# A three-helix minibinder on the surface of GreA

The surface in front of us belongs to GreA, a bacterial transcription elongation factor, here from Clostridia. The patch our binder covers is made of helices and the loops beside them, and it mixes greasy side chains with charged ones.

Here is the target: MAKKAYELTYSGLNELHAELEERKTKIAAEIAERLKQAREFGDISENSEFEEATQAKVDNEIRIHEIETILKNATVIEEKRVSKTRVSLGGQVSLRDEETGEEETYLIVGIQEEDIFNGKLSNESPVGSTLIGKQKGQVVEVKTPSGMLKYKIMDISLPKGVHNNDN

And here is the 73-residue minibinder we start from: SEELKEIMKQVKEIVKEAKKEPGEEEKAVREIIALLKEAMEKYEDKDLKLVIILKIIISELEELLEEIKKKNQ

This is the structural model for those sequences.
């Protein structure tokens, strides 16, 4: 039979682990207390609270099993929220130097990952910070210690392995 | 389910008969546990949800039985 596969981000994985822990501890203890309080000889066949608590236990155990199955069959994936329409951290941007006509493509990264020689431009640099939030076709001017730089945004794309956030 | 309703009808009759005489609670709980275990075996490969429900009820009845035994000491 075909094995069902689940794909989870780290955030999704952590949420399921937290739910599983809560259901095995806090929720299970609350249900056990309800059963104990509703449990009397005369109540077994006619007690709506005993029936409700029993149903709650069934539902909780089914959900626990469901979560455990998901976790056993899960593949952890990275999902980054990167726009194709506006320059953002984690996205790629193609720039044309309006003075020289040369085009370069940069991945927008955090300051500690900046490596302009290898095409990684910080979102905190003078150029990078000016680009954030801009769209294809916009021209940006950046004042630097060495003079004025003028770039046109030629394309905005996703790096390999990054999911699209089309809003 | 219809099967659970029929089983619980039998449980209700055992409870009703035990209430007619003081001191019959322990015997009645043992009879109910036996009834539910027999039903659980009958439906083991036929209705998993029913079997789970019966296991839960049996577990609670076993706790009740221990409470009754403590009262009778």
């Amino acid at each position: 039979m075909a094995k069902k596969a689940y794909e989870l981000t780290y955030s999704g994985l952590n949420e399921l682990h937290a739910e599983l822990e809560e259901r095995k501890t806090k929720i299970a203890a609350e249900i056990a207390e309800r059963l104990k309080q509703a449990r009397e000889f005369g109540d077994i066949s006619e007690n709506s609270e005993f029936e409700e608590a029993t149903q709650a236990k069934v539902d909780n155990e089914i959900r626990i099993h469901e979560i455990e199955t998901i976790l056993k069959n899960a593949t952890v994936i990275e999902e980054k929220r990167v726009s194709k329409t506006r320059v953002s951290l984690g996205g790629q941007v193609s720039l044309r130097d309006e003075e020289t006509g040369e085009e370069e493509t940069y991945l927008i990264v955090g300051i500690q990952e900046e490596d302009i020689f290898n095409g990684k431009l910080s979102n905190e640099s003078p150029v990078g910070s000016t680009l954030i939030g801009k769209q294809k076709g916009q021209v940006v001017e950046v004042k630097t210690p060495s003079g004025m730089l003028k770039y046109k945004i030629m394309d905005i794309s996703l790096p390999k392995g990054v999911h699209n956030n089309d809003n | 389910s219809e099967e659970l309703k029929e089983i619980m009808k039998q449980v209700k009759e055992i409870v009703k008969e035990a209430k007619k005489e003081p001191g019959e609670e322990e015997k009645a709980v043992r009879e109910i546990i036996a009834l539910l275990k027999e039903a659980m075996e009958k439906y083991e490969d036929k209705d998993l949800k029913l079997v789970i429900i019966l296991k839960i009820i049996i577990s609670e009845l076993e706790e009740l039985l221990e409470e009754i035994k403590k009262k009778n000491q």

On the target, L35, F41, I44, F50 and V58 offer hydrophobic surface. Around them sit the positive charges of R39 and K57 and the negative charges of E40, E46, E51 and E61.

The binder answers with three helices. From helix 1, V15 and A18 rest on target F41, while M8 and K12 reach S45, and K12 also pairs with E46. Helix 2 brings E25, A28 and V29 to F41. Helix 3 covers the most ground: I56 lies over T54, K57 and V58, L61 meets I44, L64 spans R39 to I44, and E60 and E67 both form salt bridges with R39.

Nothing here has been tested at the bench: the structures are computed, and so is every effect on binding. We change the protein step by step, comparing each design with the parent sequence, meaning the best one so far.

## I53V

This design is expected to bind about as well as the parent sequence, which stays in place. On helix 3, binder I53 only grazes target V58. Valine is slightly smaller and just as greasy, and it touches T54 and V58 just as lightly. So small a change in a marginal contact probably has little to act on.

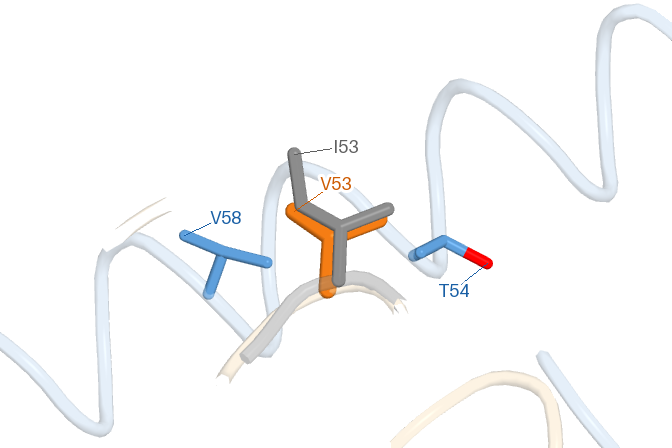
Close-up of I53V near target T54 and V58, with the old side chain in gray, the new one in orange and the target in blue. Dashes in these pictures mark polar contacts in a single prediction; the text follows the consensus of the predictions, so the two can differ.

## K19F/E63D

With both edits, the design is expected to be a weaker binder, and the parent sequence is kept. In the parent, helix 1's K19 lightly touches target F41 and G42, and helix 3's E63 lies against R39. The model does not place either new side chain with confidence. Aspartate keeps the charge of glutamate but is shorter, which may cost reach toward R39. The pair cannot tell us which edit matters more.

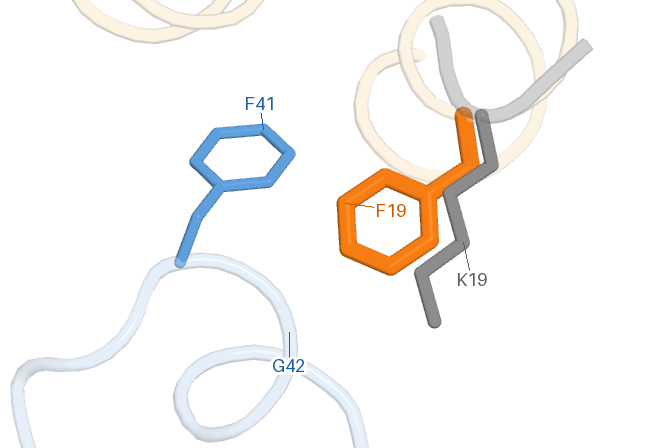
Close-up of K19F beside target F41 and G42.

## A18V/I57S

Here too a weaker binder is predicted, so the parent sequence carries on. Binder A18 sits on target F41, and I57, on helix 3, brushes T54. Neither replacement settles into a reliable position. Serine swaps a greasy side chain for a small polar one, a plausible part of the loss, but valine at 18 arrives with it and the blame stays shared.

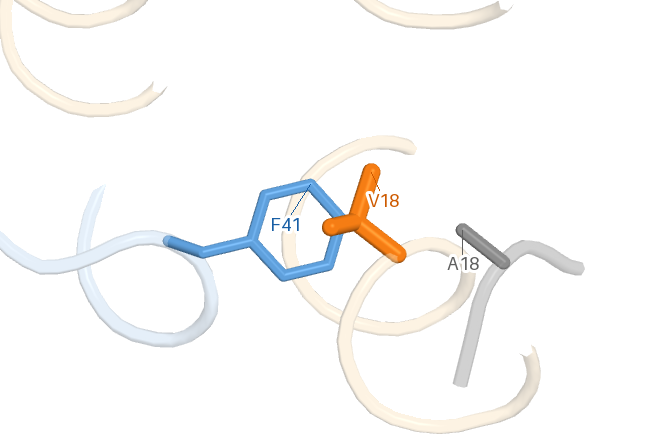
Close-up of A18V beside target F41, with the variant laid onto the earlier design's pose.

## E60Q

Now a single edit in the middle of helix 3. It is expected to make a stronger binder, and it becomes the parent sequence. E60 lies against target L35 and F50 and forms a salt bridge with R39. Q60 keeps both neighbors and trades the salt bridge for a hydrogen bond to R39. Nearby, L64 gives up its contacts with R39 and I44. Our inference is that a neutral polar side chain suits this spot, half greasy and half charged, better than a full negative charge.

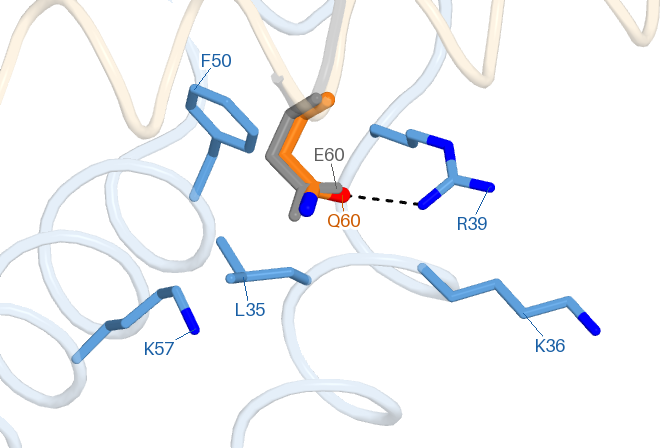
Close-up of E60Q among target L35, K36, R39, F50 and K57.

## Q60W

Same position, new parent sequence, much larger side chain. The design is predicted to bind less well, and Q60 stays. Glutamine touches target L35, R39 and F50 and holds its hydrogen bond to R39. Tryptophan is aromatic, so it might seem to suit L35 and F50, yet the model finds no dependable position for it. Its bulk may simply be too much here.

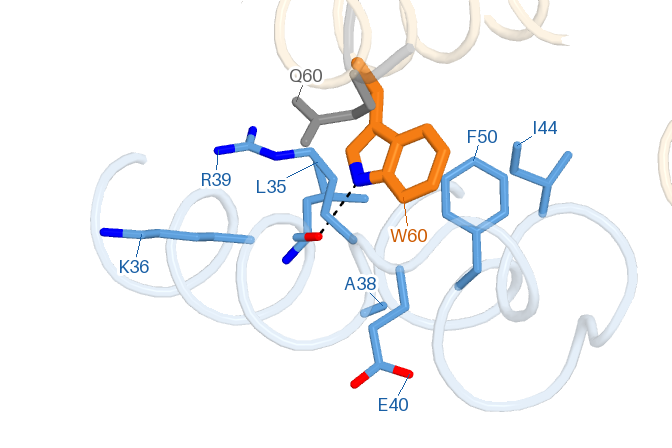
Close-up of Q60W among target L35, K36, A38, R39, E40, I44 and F50.

## K19A/E67D

This pair is expected to give a weaker binder, and the parent sequence holds. Binder K19 now rests on target G42, and E67, near the end of helix 3, forms a salt bridge with R39. Alanine removes most of the lysine side chain. Aspartate keeps the negative charge on a shorter arm, so the salt bridge may be harder to make. The new contacts are too uncertain to read, and the two effects remain tangled.

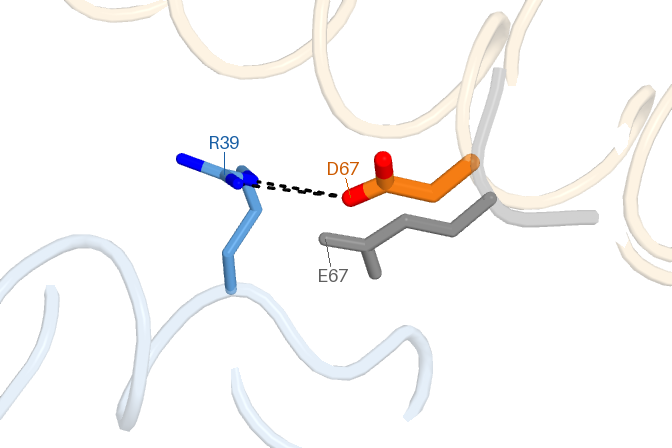
Close-up of E67D near target R39.

## M8I/I57L

The prediction is a much weaker binder, so the parent sequence remains. On helix 1, M8 sits against target S45. On helix 3, I57 makes only glancing contact with F50 and T54. Both edits exchange one hydrophobic side chain for another, and neither lands in a trustworthy position. The known contacts do not explain so large a drop.

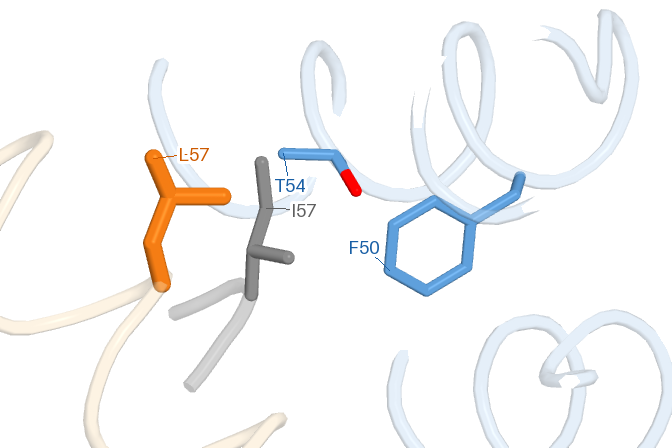
Close-up of I57L near target F50 and T54.

## K19M/I56F

Again we expect a much weaker binder, and again the parent sequence stays. K19 lies on target G42, and I56 covers T54, K57 and V58. Methionine drops the lysine's charge, while phenylalanine puts a bulky ring where a compact isoleucine had been. The ring may be hard to fit, but with no confident placement and two edits at once, that is only a suspicion.

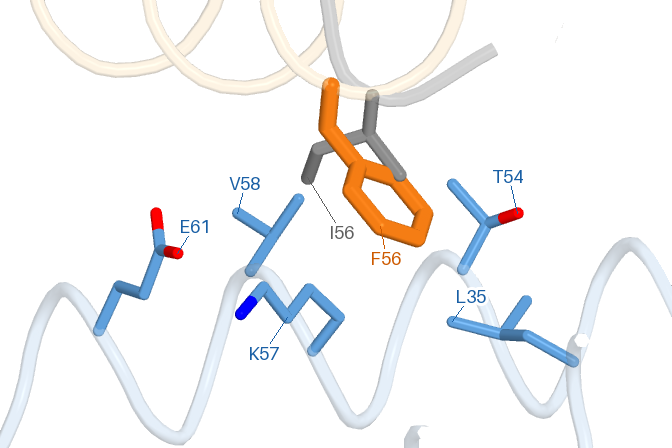
Close-up of I56F among target L35, T54, K57, V58 and E61.

## L64N

One edit, and a much weaker binder is predicted. The parent sequence keeps its leucine. In it, binder L64 lies against target F41, a large aromatic side chain. Asparagine is close to leucine in size but polar, and the model cannot place it reliably. Losing hydrophobic contact with F41 is the likely reason, and this time no second edit clouds the reading.

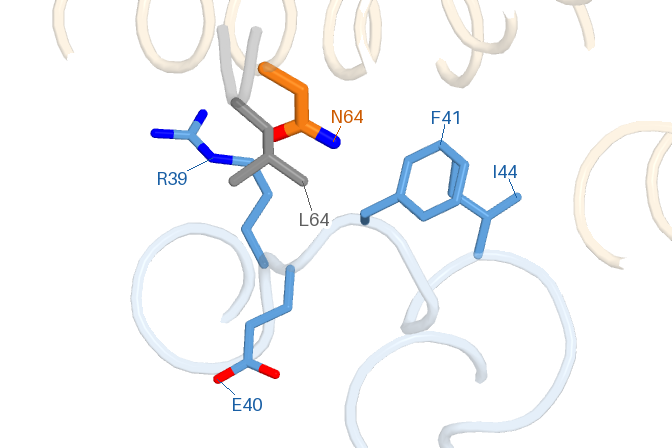
Close-up of L64N among target R39, E40, F41 and I44.

## Q60M/E67G

This design is expected to be a far weaker binder, and we return to the parent sequence. Both binder positions serve target R39: Q60 through a hydrogen bond, E67 through a salt bridge. Methionine cannot make that hydrogen bond, and glycine has no side chain to carry a charge. Losing both polar links to R39 would fit the result, though we cannot divide it between them.

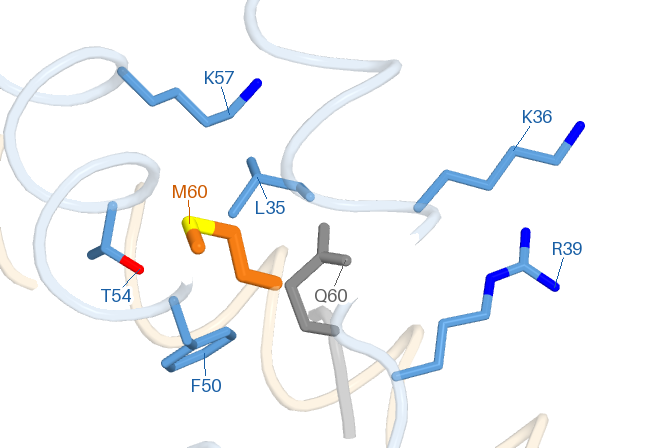
Close-up of Q60M among target L35, K36, R39, F50, T54 and K57.

## E25I/I56Y

A much weaker binder is predicted here as well, and the parent sequence is unchanged. From helix 2, E25 lies along target F41. From helix 3, I56 covers T54, K57 and V58. Isoleucine at 25 is greasy, like F41 itself, while tyrosine at 56 is another large ring. Neither new side chain has a position we can rely on, so the cause stays open.

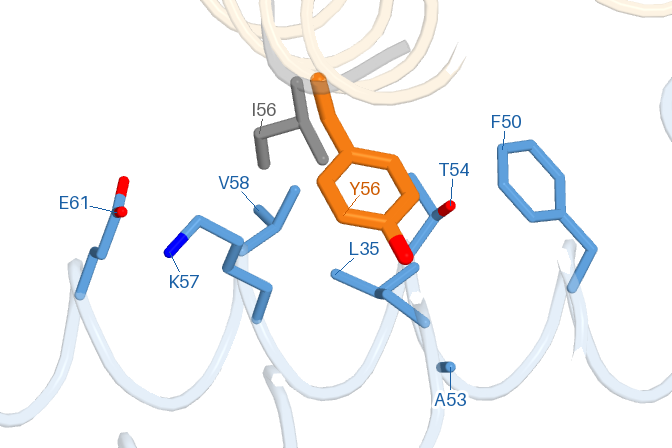
Close-up of I56Y among target L35, F50, A53, T54, K57, V58 and E61, with the variant laid onto the earlier design's pose.

## I52L/I53Y

These neighbors at the start of helix 3 are expected to yield a much stronger binder, and the design becomes the parent sequence. I52 had rested on target V58; L52 keeps that contact and adds E61. I53 had only skimmed T54 and V58; Y53 now sits firmly on both. K49 also gains I62, and L64 regains R39. Tyrosine's larger aromatic surface probably helps cover this stretch, but leucine may share the credit.

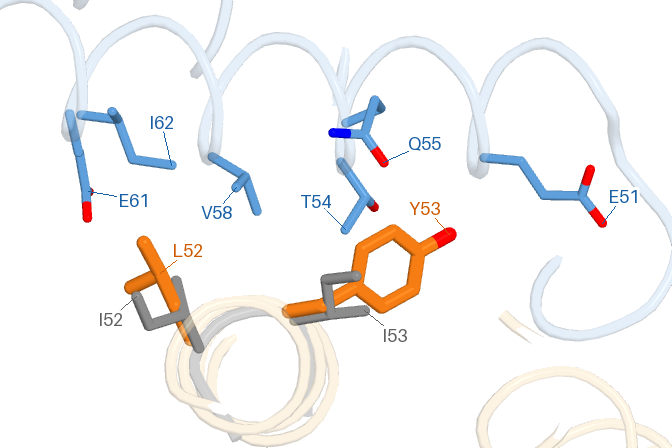
Close-up of I53Y and I52L among target E51, T54, Q55, V58, E61 and I62.

## K12A/V29I

The predicted binding is about level with the parent sequence, which we keep. K12 lies against target E46, whereas A12 only skims S45 and E46. On helix 2, I29 rests on F41 just as V29 did. L64 loses R39 once more. Alanine gives up the lysine's charge beside E46, but any cost is either small or offset by the other edit.

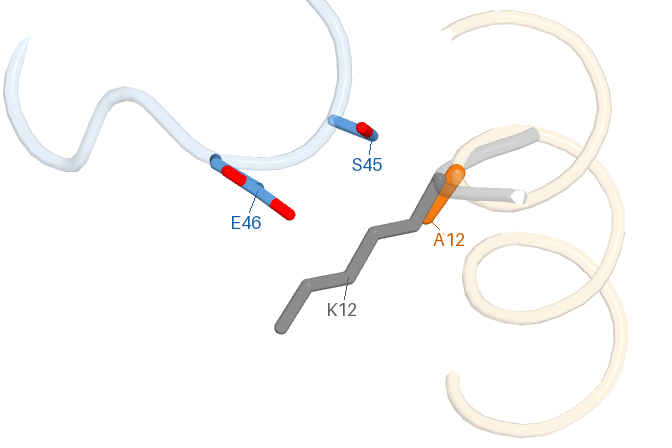
Close-up of K12A near target S45 and E46.

## V11Y/L64V

This one is expected to be a much weaker binder, so the parent sequence stands. On helix 1, Y11 turns V11's light touch on target I44 and S45 into solid contact. On helix 3, however, V64 merely grazes R39, where L64 had covered R39, E40 and F41. K12 also comes off E46, and L52 trades E61 for I62. The shorter valine probably leaves F41 less well covered, though tyrosine's part is not separated.

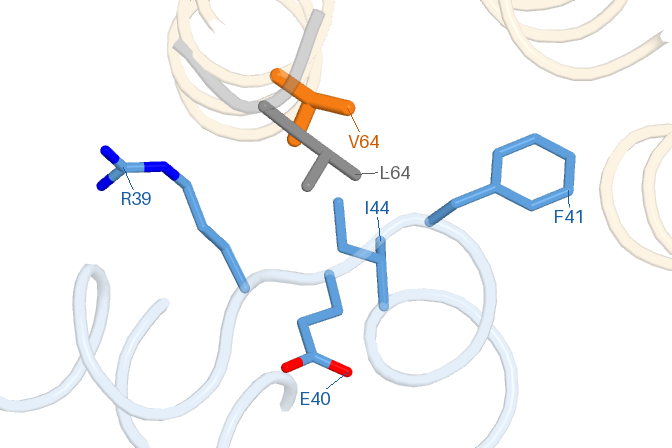
Close-up of L64V among target R39, E40, F41 and I44.

## I56F

Now phenylalanine at 56 comes alone. A weaker binder is predicted, and I56 is retained. The ring keeps target T54 and K57, loses V58, and gains L35 and F50. K19 and K49 even pick up salt bridges, with E46 and D59, and L52 moves from E61 to I62. But Q60 loses both L35 and its hydrogen bond to R39. Perhaps the bulky ring crowds Q60, at a price the new contacts do not repay.

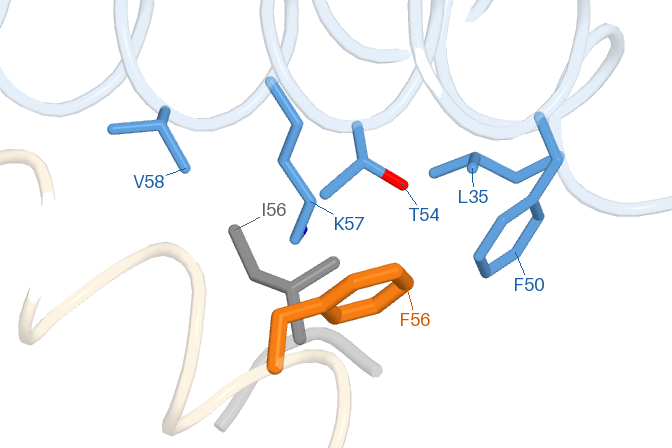
Close-up of I56F among target L35, F50, T54, K57 and V58.

## I57V/S59E

Together these edits are expected to make a stronger binder, and they enter the parent sequence. I57 had lightly touched target I44, F50 and T54; V57 sits more firmly on F50 alone. S59 had no steady contact, and E59 now comes lightly near K57. Attraction between that glutamate and the positive lysine may help, but the two edits have not been tried apart.

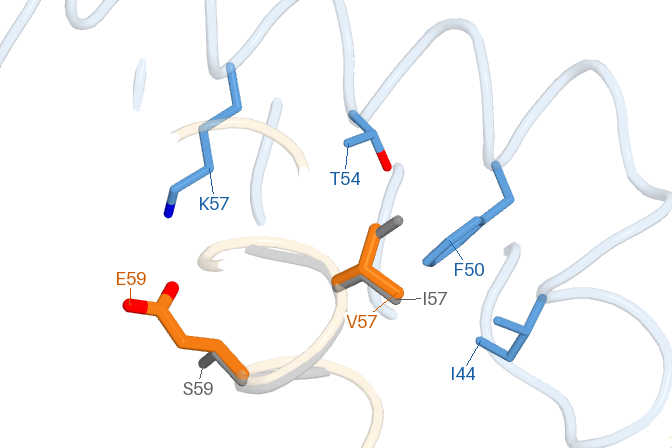
Close-up of I57V and S59E among target I44, F50, T54 and K57.

## E63L

Binding is predicted to be essentially unchanged, and the parent sequence stays as it is. E63 lies against target R39, and so does L63. A negative charge beside an arginine sounds valuable, yet removing it makes little difference here. Perhaps Q60 and E67 already meet most of R39's polar needs.

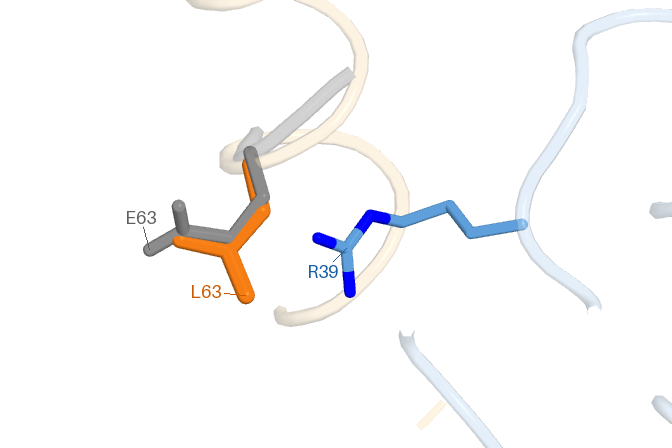
Close-up of E63L near target R39.

## Q60I

Back to position 60, with a greasy, branched side chain. The design is expected to be a weaker binder, and glutamine is kept. I60 holds on to target F50 but loses L35, R39 and the hydrogen bond. E63 and L64 also come away from R39, and L64 from E40, while K49 gains V58. The missing hydrogen bond is a reasonable explanation.

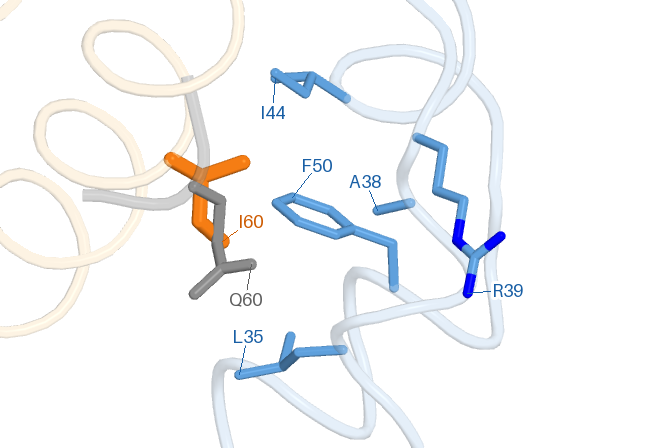
Close-up of Q60I among target L35, A38, R39, I44 and F50.

## E44K/L61S

This design is predicted to bind about as well as the parent sequence, which is carried forward. E44 sits in a binder loop with no steady target contact, and K44 finds none either. L61 rests on target I44, while S61 barely reaches it. Less greasy contact might be expected to cost something, so the contacts leave this even result unexplained.

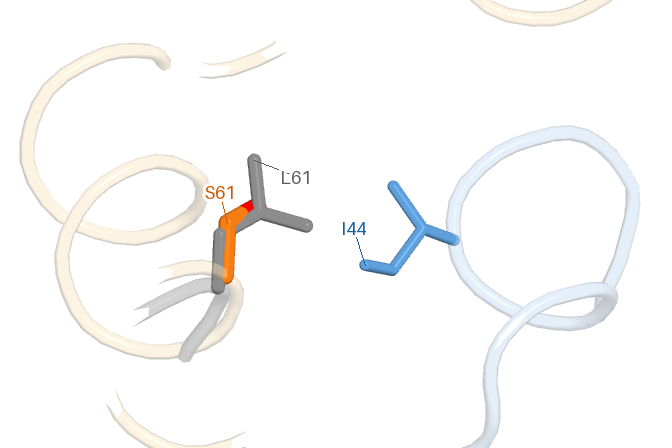
Close-up of L61S near target I44.

## The final sequence

The best design is therefore the one carrying E60Q, I52L/I53Y and I57V/S59E, and it is predicted to bind much more strongly than the start.

Final binder: SEELKEIMKQVKEIVKEAKKEPGEEEKAVREIIALLKEAMEKYEDKDLKLVLYLKIVIEQLEELLEEIKKKNQ

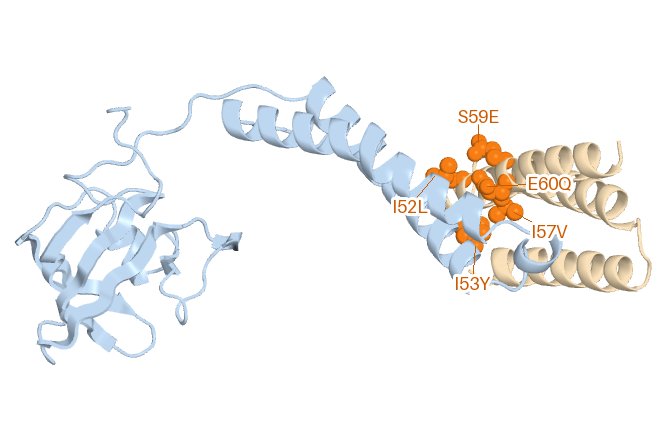
The whole final complex, with the target in pale blue, the binder in pale orange and the side chains that differ from the start as orange spheres.

## What this target wants from a binder

The predictions favor a greasy cushion around target F41, built from V15, A18, A28, V29 and above all L64. Position 64 appears to need leucine: asparagine alone is costly, and valine fares badly in company.

Beside it, R39 wants polar partners. Position 60 favors glutamine, which is neutral, able to hydrogen bond and at ease near L35 and F50. Glutamate, tryptophan and isoleucine each look worse there, and methionine does too, though only in a pair. E67 supplies a salt bridge worth keeping, although its edits never came alone. Position 63 is more forgiving, since leucine serves about as well as glutamate.

Along T54, K57 and V58, the predictions favor leucine at 52 with tyrosine at 53, and a compact isoleucine at 56 rather than a large ring. Valine at 57 with glutamate at 59 helps as a pair.

What to avoid, then, is polarity against F41, bulk at 56, and any side chain at 60 that gives up the hydrogen bond to R39.